User: The site on RsfS, a ribosomal silencing factor from Bacteroidota, mixes exposed aromatic and aliphatic side chains with charged ones. How does a binder cover the greasy parts without burying a charge that has no partner? The starting design is a helical minibinder of 82 residues.

Target: MVNNPVAKVQSSSKELDSTKLADIIIESIQEKKGCEIIKMDLRRVTGAICDYFIICHGNSHIQVDAIASFVEEEVKNKTSLIAKPKEGYENKQWILLDYFDVVVHVFIPEFREFYDLEGLWADANTSNIKESISPLKQVKT

Starting binder: SNNLTELEKQMIQDKMRFLIWALRKVILIMRLKGNVNEEELAELEYYIDFLKEILKNDGVASPEDIERVKEAIMRIARRLGQ

Computed backbone of the complex, before any changes:
Amino acid sequence: MVNNPVAKVQSSSKELDSTKLADIIIESIQEKKGCEIIKMDLRRVTGAICDYFIICHGNSHIQVDAIASFVEEEVKNKTSLIAKPKEGYENKQWILLDYFDVVVHVFIPEFREFYDLEGLWADANTSNIKESISPLKQVKT
Amino acid sequence: SNNLTELEKQMIQDKMRFLIWALRKVILIMRLKGNVNEEELAELEYYIDFLKEILKNDGVASPEDIERVKEAIMRIARRLGQ
């Protein structure tokens, strides 16, 4: 009955489950018009290092920074969680926000295609999957 | 092959930064689970220092070295998930 323990290090004192956190993050990205949003469900992948990757891109360095900053603000306001310090993001080409169970990647599109995050963990494959469900930009109003 | 554009170089360097993050994440998981293997920890730390030194010199790791780092991450993470 237990979730695959490989993916769950429940040392946090918070009761927020990773699925709800992923939803908050996805809503925040949609609000900031993040493009091609993908949720990768890694919970049943052997060797996974978190429950979800949330991946999107922004069409400029300014938008990438705006998306990431808004995600941080919304997650902090709604859950009190604070991401690990950013890595490699001074150029705003790729920003990574690590909430331990959920990891967010915001790219400039060129970096997203080159980096192929889906391929990295696809080779560790389990029969249950990556979940690549993102509403394709139906948020345009 | 040795004449990467500046953009291609930056893309590889960002992949190297992602790998450093992944190496650190596996170390964190290892410590949080209380399942520390000293040889694996040393291997992860070696790869972190290896990639950081290349980045410090504004270089890129070879595709072969990138694959070695990826293999180490996957192998050790898989053991921790058992």

Expert: Each step tests edits to the binder against the template, meaning the best design so far. All structures and binding effects here are computed, not measured.

User: Would you keep or drop a variant with Leu28 to Lys and Arg78 to Lys?

Expert: Keep it; predicted binding improves, making it the template. Position 28, on helix 1, still rests against target Phe100, and position 78, on helix 3, against target Thr46. These unchanged contacts don't explain the gain.

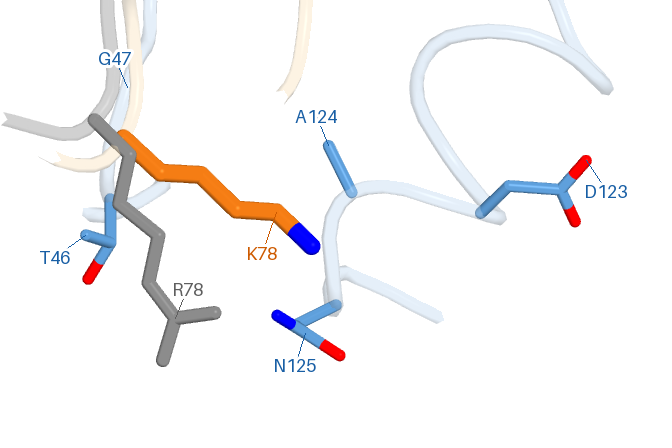
Arg78 to Lys near target Thr46 and Gly47, with the old side chain gray, the new one orange and target residues blue. Dashes in these pictures mark polar contacts in a single prediction; some don't hold up in repeat predictions, and the text doesn't count them.

User: True or false: Arg17 to Trp with Lys25 to Trp would favor binding.

Expert: False; it is predicted to disfavor binding strongly, and no reliable pose emerges. In the template, Arg17 only grazes target Asn91, whereas Lys25 forms a salt bridge with target Asp98 and a hydrogen bond to the Phe100 backbone. Losing that lysine is the likelier cause.

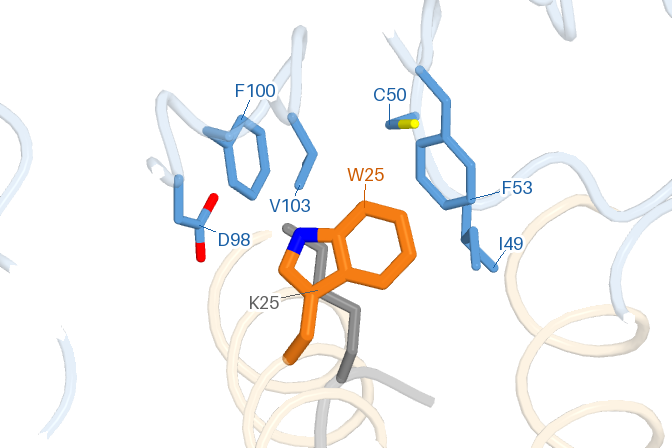
Lys25 to Trp near target Ile49, Asp98 and Phe100.

User: Predict how Asp14 to Trp with Arg17 to Thr affects complex formation.

Expert: It is predicted to be about unaffected, so the template stays. Asp14, on helix 1, touches target Trp94, Phe111 and Tyr115, while the bulkier Trp keeps only Tyr115. Thr17 makes no lasting contact, but the arginine had little to lose.

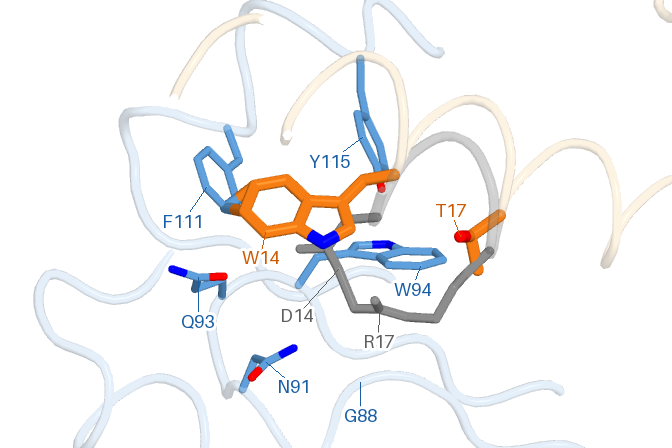
Asp14 to Trp and Arg17 to Thr near target Asn91, Trp94, Phe111 and Tyr115.

User: Is Met74 to Lys with Lys78 to Arg beneficial, detrimental or neutral?

Expert: Neutral in the prediction, so neither is kept. On helix 3, position 74 trades target Trp121 for packing and a backbone hydrogen bond with Leu120, perhaps an even exchange. Position 78 meets target Thr46 either way.

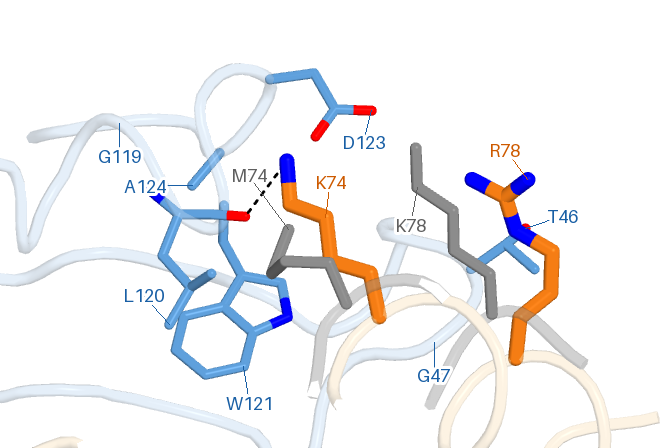
Met74 to Lys and Lys78 to Arg near target Thr46, Leu120 and Trp121.

User: Would Leu7 to Glu with Lys28 to Gln strengthen the binder's grip?

Expert: No, the modelled grip weakens. Leu7, early in helix 1, lies against target Phe111, and Glu gives up that contact, while Gln28 still reaches target Phe100. The lost nonpolar packing is the more visible explanation.

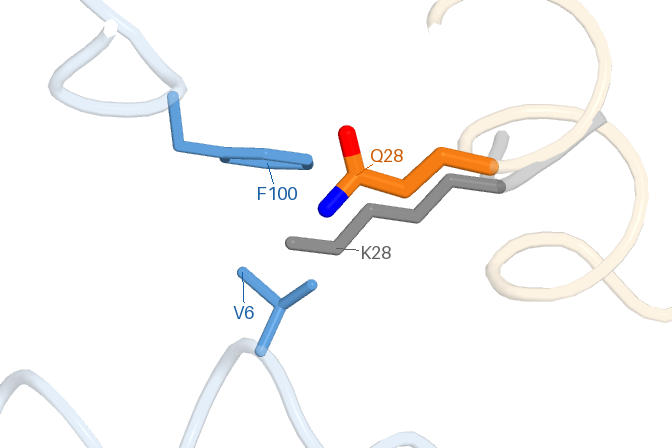
Lys28 to Gln near target Val6 and Phe100.

User: Keep or drop Lys15 to Trp with Trp21 to Val?

Expert: Drop it; predicted binding suffers. Trp21, midway along helix 1, spans target Ile49, Phe53, Pro85, Leu96 and Val103 and hydrogen-bonds to Asp98. Val reaches only Pro85, Glu87 and Leu96, and cannot make that bond. Trp15 adds target Asp116 but loses a backbone hydrogen bond with Tyr115, and binder Phe18 picks up target Leu96. These additions apparently cannot replace the large ring.

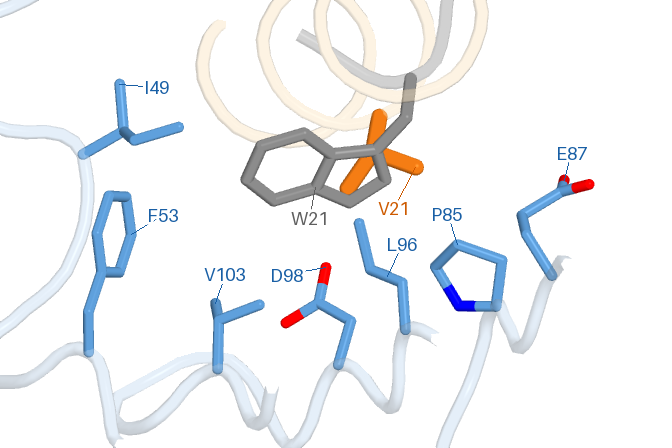
Trp21 to Val near target Phe53, Pro85, Leu96 and Asp98.

User: True or false: Asp14 to Leu with Gly59 to Glu would favor binding.

Expert: True, as predicted, and both enter the template. Leu14 sits against target Trp94 and Phe111, plausibly sparing the cost of stripping water from a carboxylate beside those rings. Position 59 lies in a loop without steady target contact, though its contribution cannot be excluded.

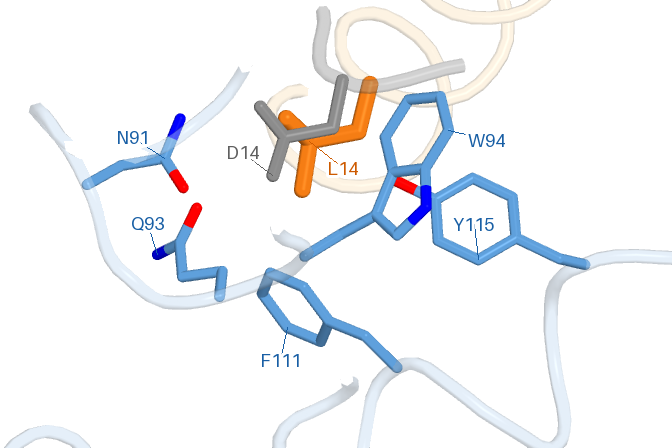
Asp14 to Leu near target Trp94 and Phe111.

User: What do Leu14 to Tyr and Leu32 to Glu do to complex formation?

Expert: It is predicted to be strongly disfavored. Tyr14 keeps the leucine's partners and even adds hydrogen bonds to target Asn91 and Gln93. Glu32 still touches target Phe100, but puts a charge where leucine covered the ring. That mismatch, or the tyrosine's bulk, may outweigh the new bonds.

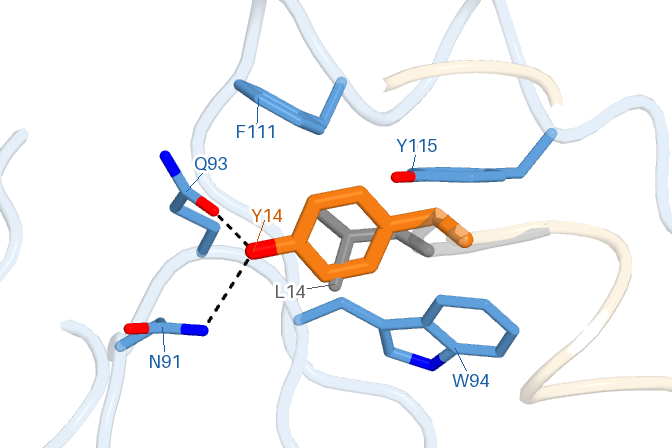
Leu14 to Tyr near target Asn91, Gln93, Trp94 and Phe111.

User: Choose a label for Arg17 to Tyr with Met74 to Leu: beneficial, detrimental or neutral.

Expert: Neutral, as computed, so the template stands. Tyr17 swaps a glancing contact with target Trp94 for packing against Lys92. Leu74 touches target Leu120 and Trp121, where this template's Met meets only Leu120. Extra contact brings no evident gain.

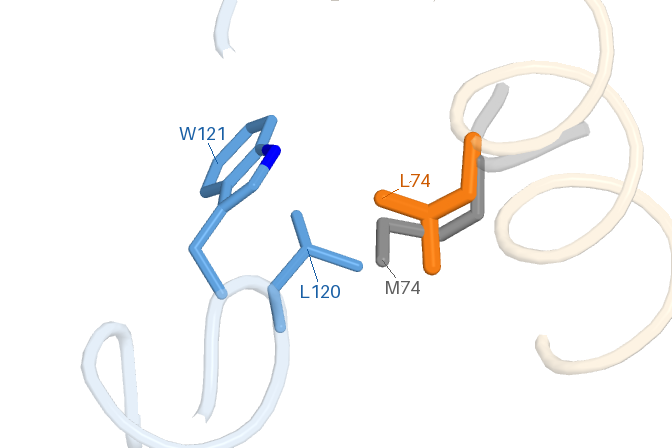
Met74 to Leu near target Leu120 and Trp121.

User: Would Lys15 to Tyr with Ala77 to Tyr tighten the grip?

Expert: No, the predicted grip is far weaker. Ala77, on helix 3, fits against target Gly47. Tyr77 extends over Ala48 and Ile49 too, and Tyr15 reaches target Tyr115, but binder Phe18 loses target Trp121. A large ring at 77 may wedge the surfaces apart.

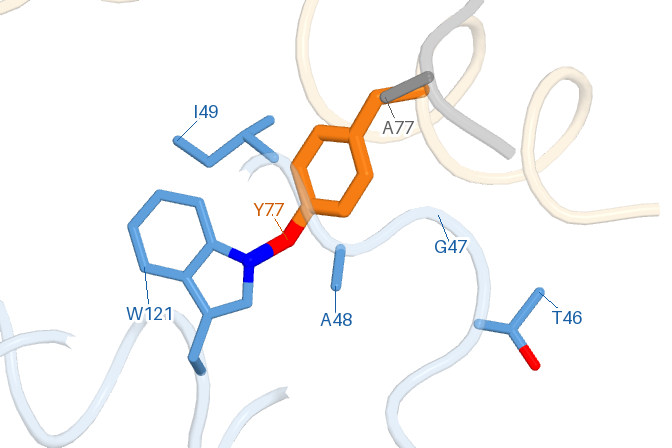
Ala77 to Tyr near target Gly47, Ala48, Ile49 and Trp121.

User: Would you keep Arg17 to Ala with Ile29 to His?

Expert: Drop it; predicted binding suffers badly. Position 17 merely brushes target Trp94 either way. Ile29, on helix 1, bridges target Ile49 and Phe100, whereas His loses Phe100 and gains a hydrogen bond to the Ile49 backbone. That bond seems a poor substitute for the nonpolar fit.

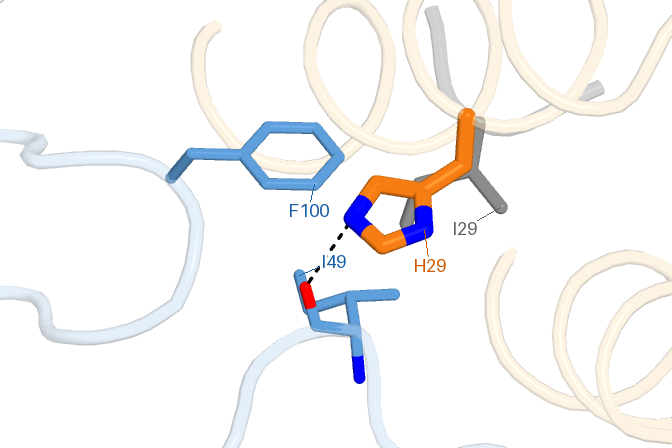
Ile29 to His near target Ile49 and Phe100.

User: True or false: Lys28 to Leu with Ile29 to Glu would favor binding.

Expert: False; binding is expected to be much worse. Leu28 retains target Phe100, but Glu29 loses it and only skims Ala48 and Ile49. As with His, a polar side chain seems ill suited between these hydrophobic target loops.

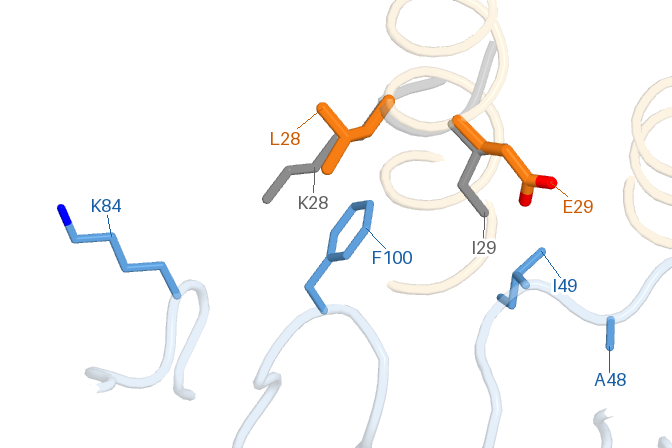
Lys28 to Leu and Ile29 to Glu near target Ala48, Ile49 and Phe100.

User: Predict the effect of Trp21 to Arg with Lys78 to Gln on complex formation.

Expert: It is predicted to be heavily disfavored. The variant has no trustworthy pose, so its contacts are unknown. The template's Lys78 touches target Thr46 and Gly47, but losing Trp21 probably matters more. Arg could in principle pair with target Asp98, yet would cover the surrounding hydrophobic surface poorly.

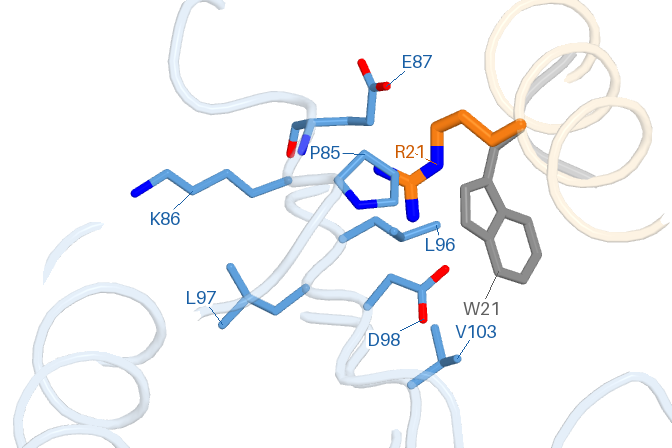
Trp21 to Arg, laid onto the template's pose, near target Pro85, Leu96, Asp98 and Val103.

User: Which label fits Met11 to Gln with Lys52 to Glu: beneficial, detrimental or neutral?

Expert: Beneficial in the prediction, and this becomes the template. Gln11, on helix 1, gives up target Phe114 but keeps Phe111 and adds a hydrogen bond to the Glu110 backbone, which may explain the gain. Position 52, on helix 2, has no stable target contact, though its charge reversal could also contribute.

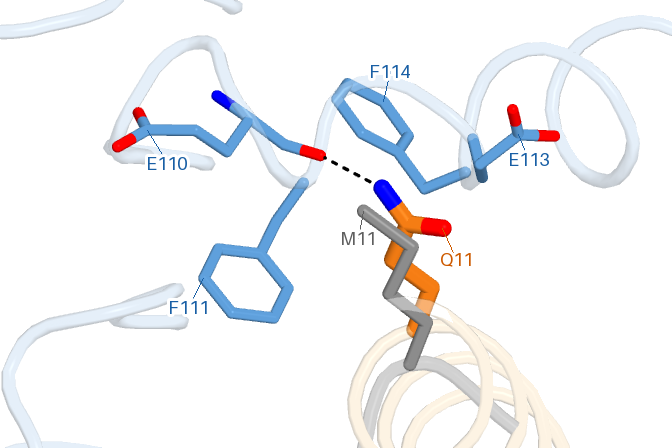
Met11 to Gln near target Glu110, Phe111 and Phe114.

User: Would Leu14 to Ala with Lys28 to Leu strengthen the grip?

Expert: No, predicted binding stays roughly where it is, and so does the template. Ala14 keeps target Phe111 but loses Trp94, and Leu28 still meets target Phe100. Binder Gln10 gains a hydrogen bond to target Gln93, while binder Ile29 and Met74 lose target Phe100 and Leu120, respectively. These shifts may offset one another.

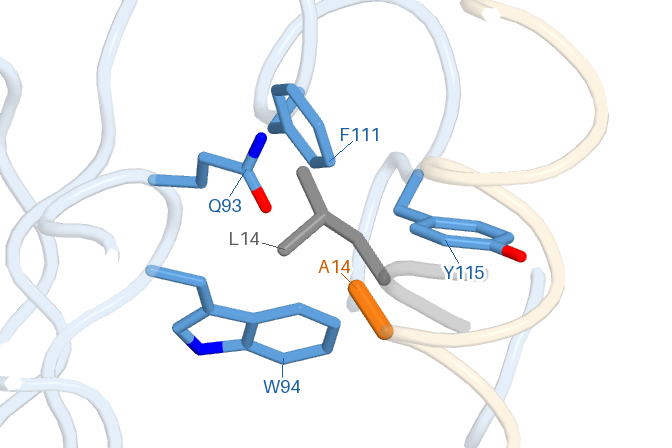
Leu14 to Ala near target Gln93, Trp94 and Phe111.

User: Keep or drop Ala22 to Ile with Lys28 to Trp?

Expert: Drop it; predicted binding falls sharply. Ala22, on helix 1, hardly reaches target Ile49, while Ile presses against Ile49 and Trp121. Trp28 keeps target Phe100. Crowding from either larger side chain is possible, but the contacts alone don't explain the loss.

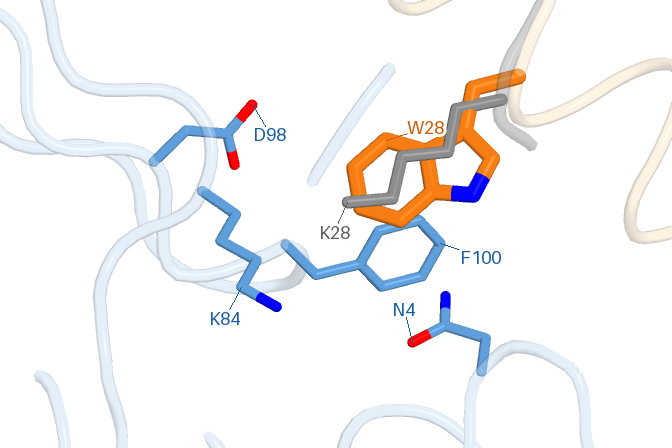
Lys28 to Trp near target Lys84, Asp98 and Phe100.

User: Which design is best overall?

Expert: The template carrying Met11 to Gln, Asp14 to Leu, Leu28 to Lys, Lys52 to Glu, Gly59 to Glu and Arg78 to Lys. It is predicted to bind far better than the start, with a confidently modelled interface.

Final binder: SNNLTELEKQQIQLKMRFLIWALRKVIKIMRLKGNVNEEELAELEYYIDFLEEILKNDEVASPEDIERVKEAIMRIAKRLGQ

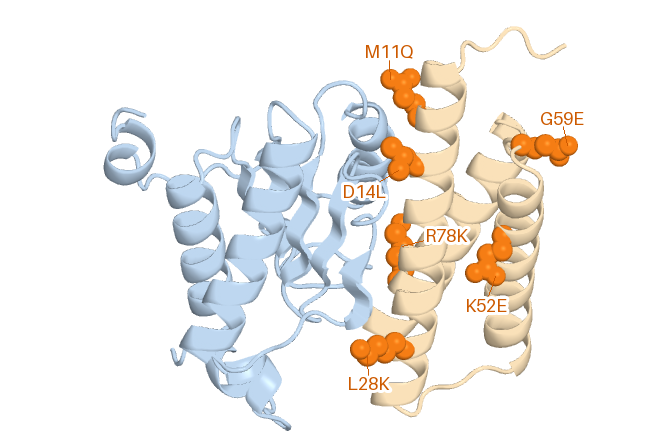
The final complex, with the target pale blue, the binder pale orange and side chains that differ from the start as orange spheres.

User: What does this target want from a binder?

Expert: The edits come in pairs, so preferences at single positions are inferences. The predictions favor a largely hydrophobic face on helix 1. At its center, Trp21 covers the target's strands, Phe18 lies against target Trp94, His105, Leu117 and Trp121, and Lys25 joins Trp21 in bonding to target Asp98.

On either side, they favor aliphatic residues against the target's rings: Leu7 at Phe111, Leu14 at Trp94 and Phe111, and Ile29 and Leu32 at Phe100. Ala also seems tolerated at binder position 14, and Gln11 combines packing with a backbone hydrogen bond. Helix 3 adds support through Met74, a small Ala77 and Lys78, and binder positions 17 and 74 appear fairly permissive.

The predictions disfavor variants that replace Trp21 or Lys25, put Glu at 7 or 32, make 29 polar, or add bulk at 77 or at 22 and 28 together, even when new contacts appear.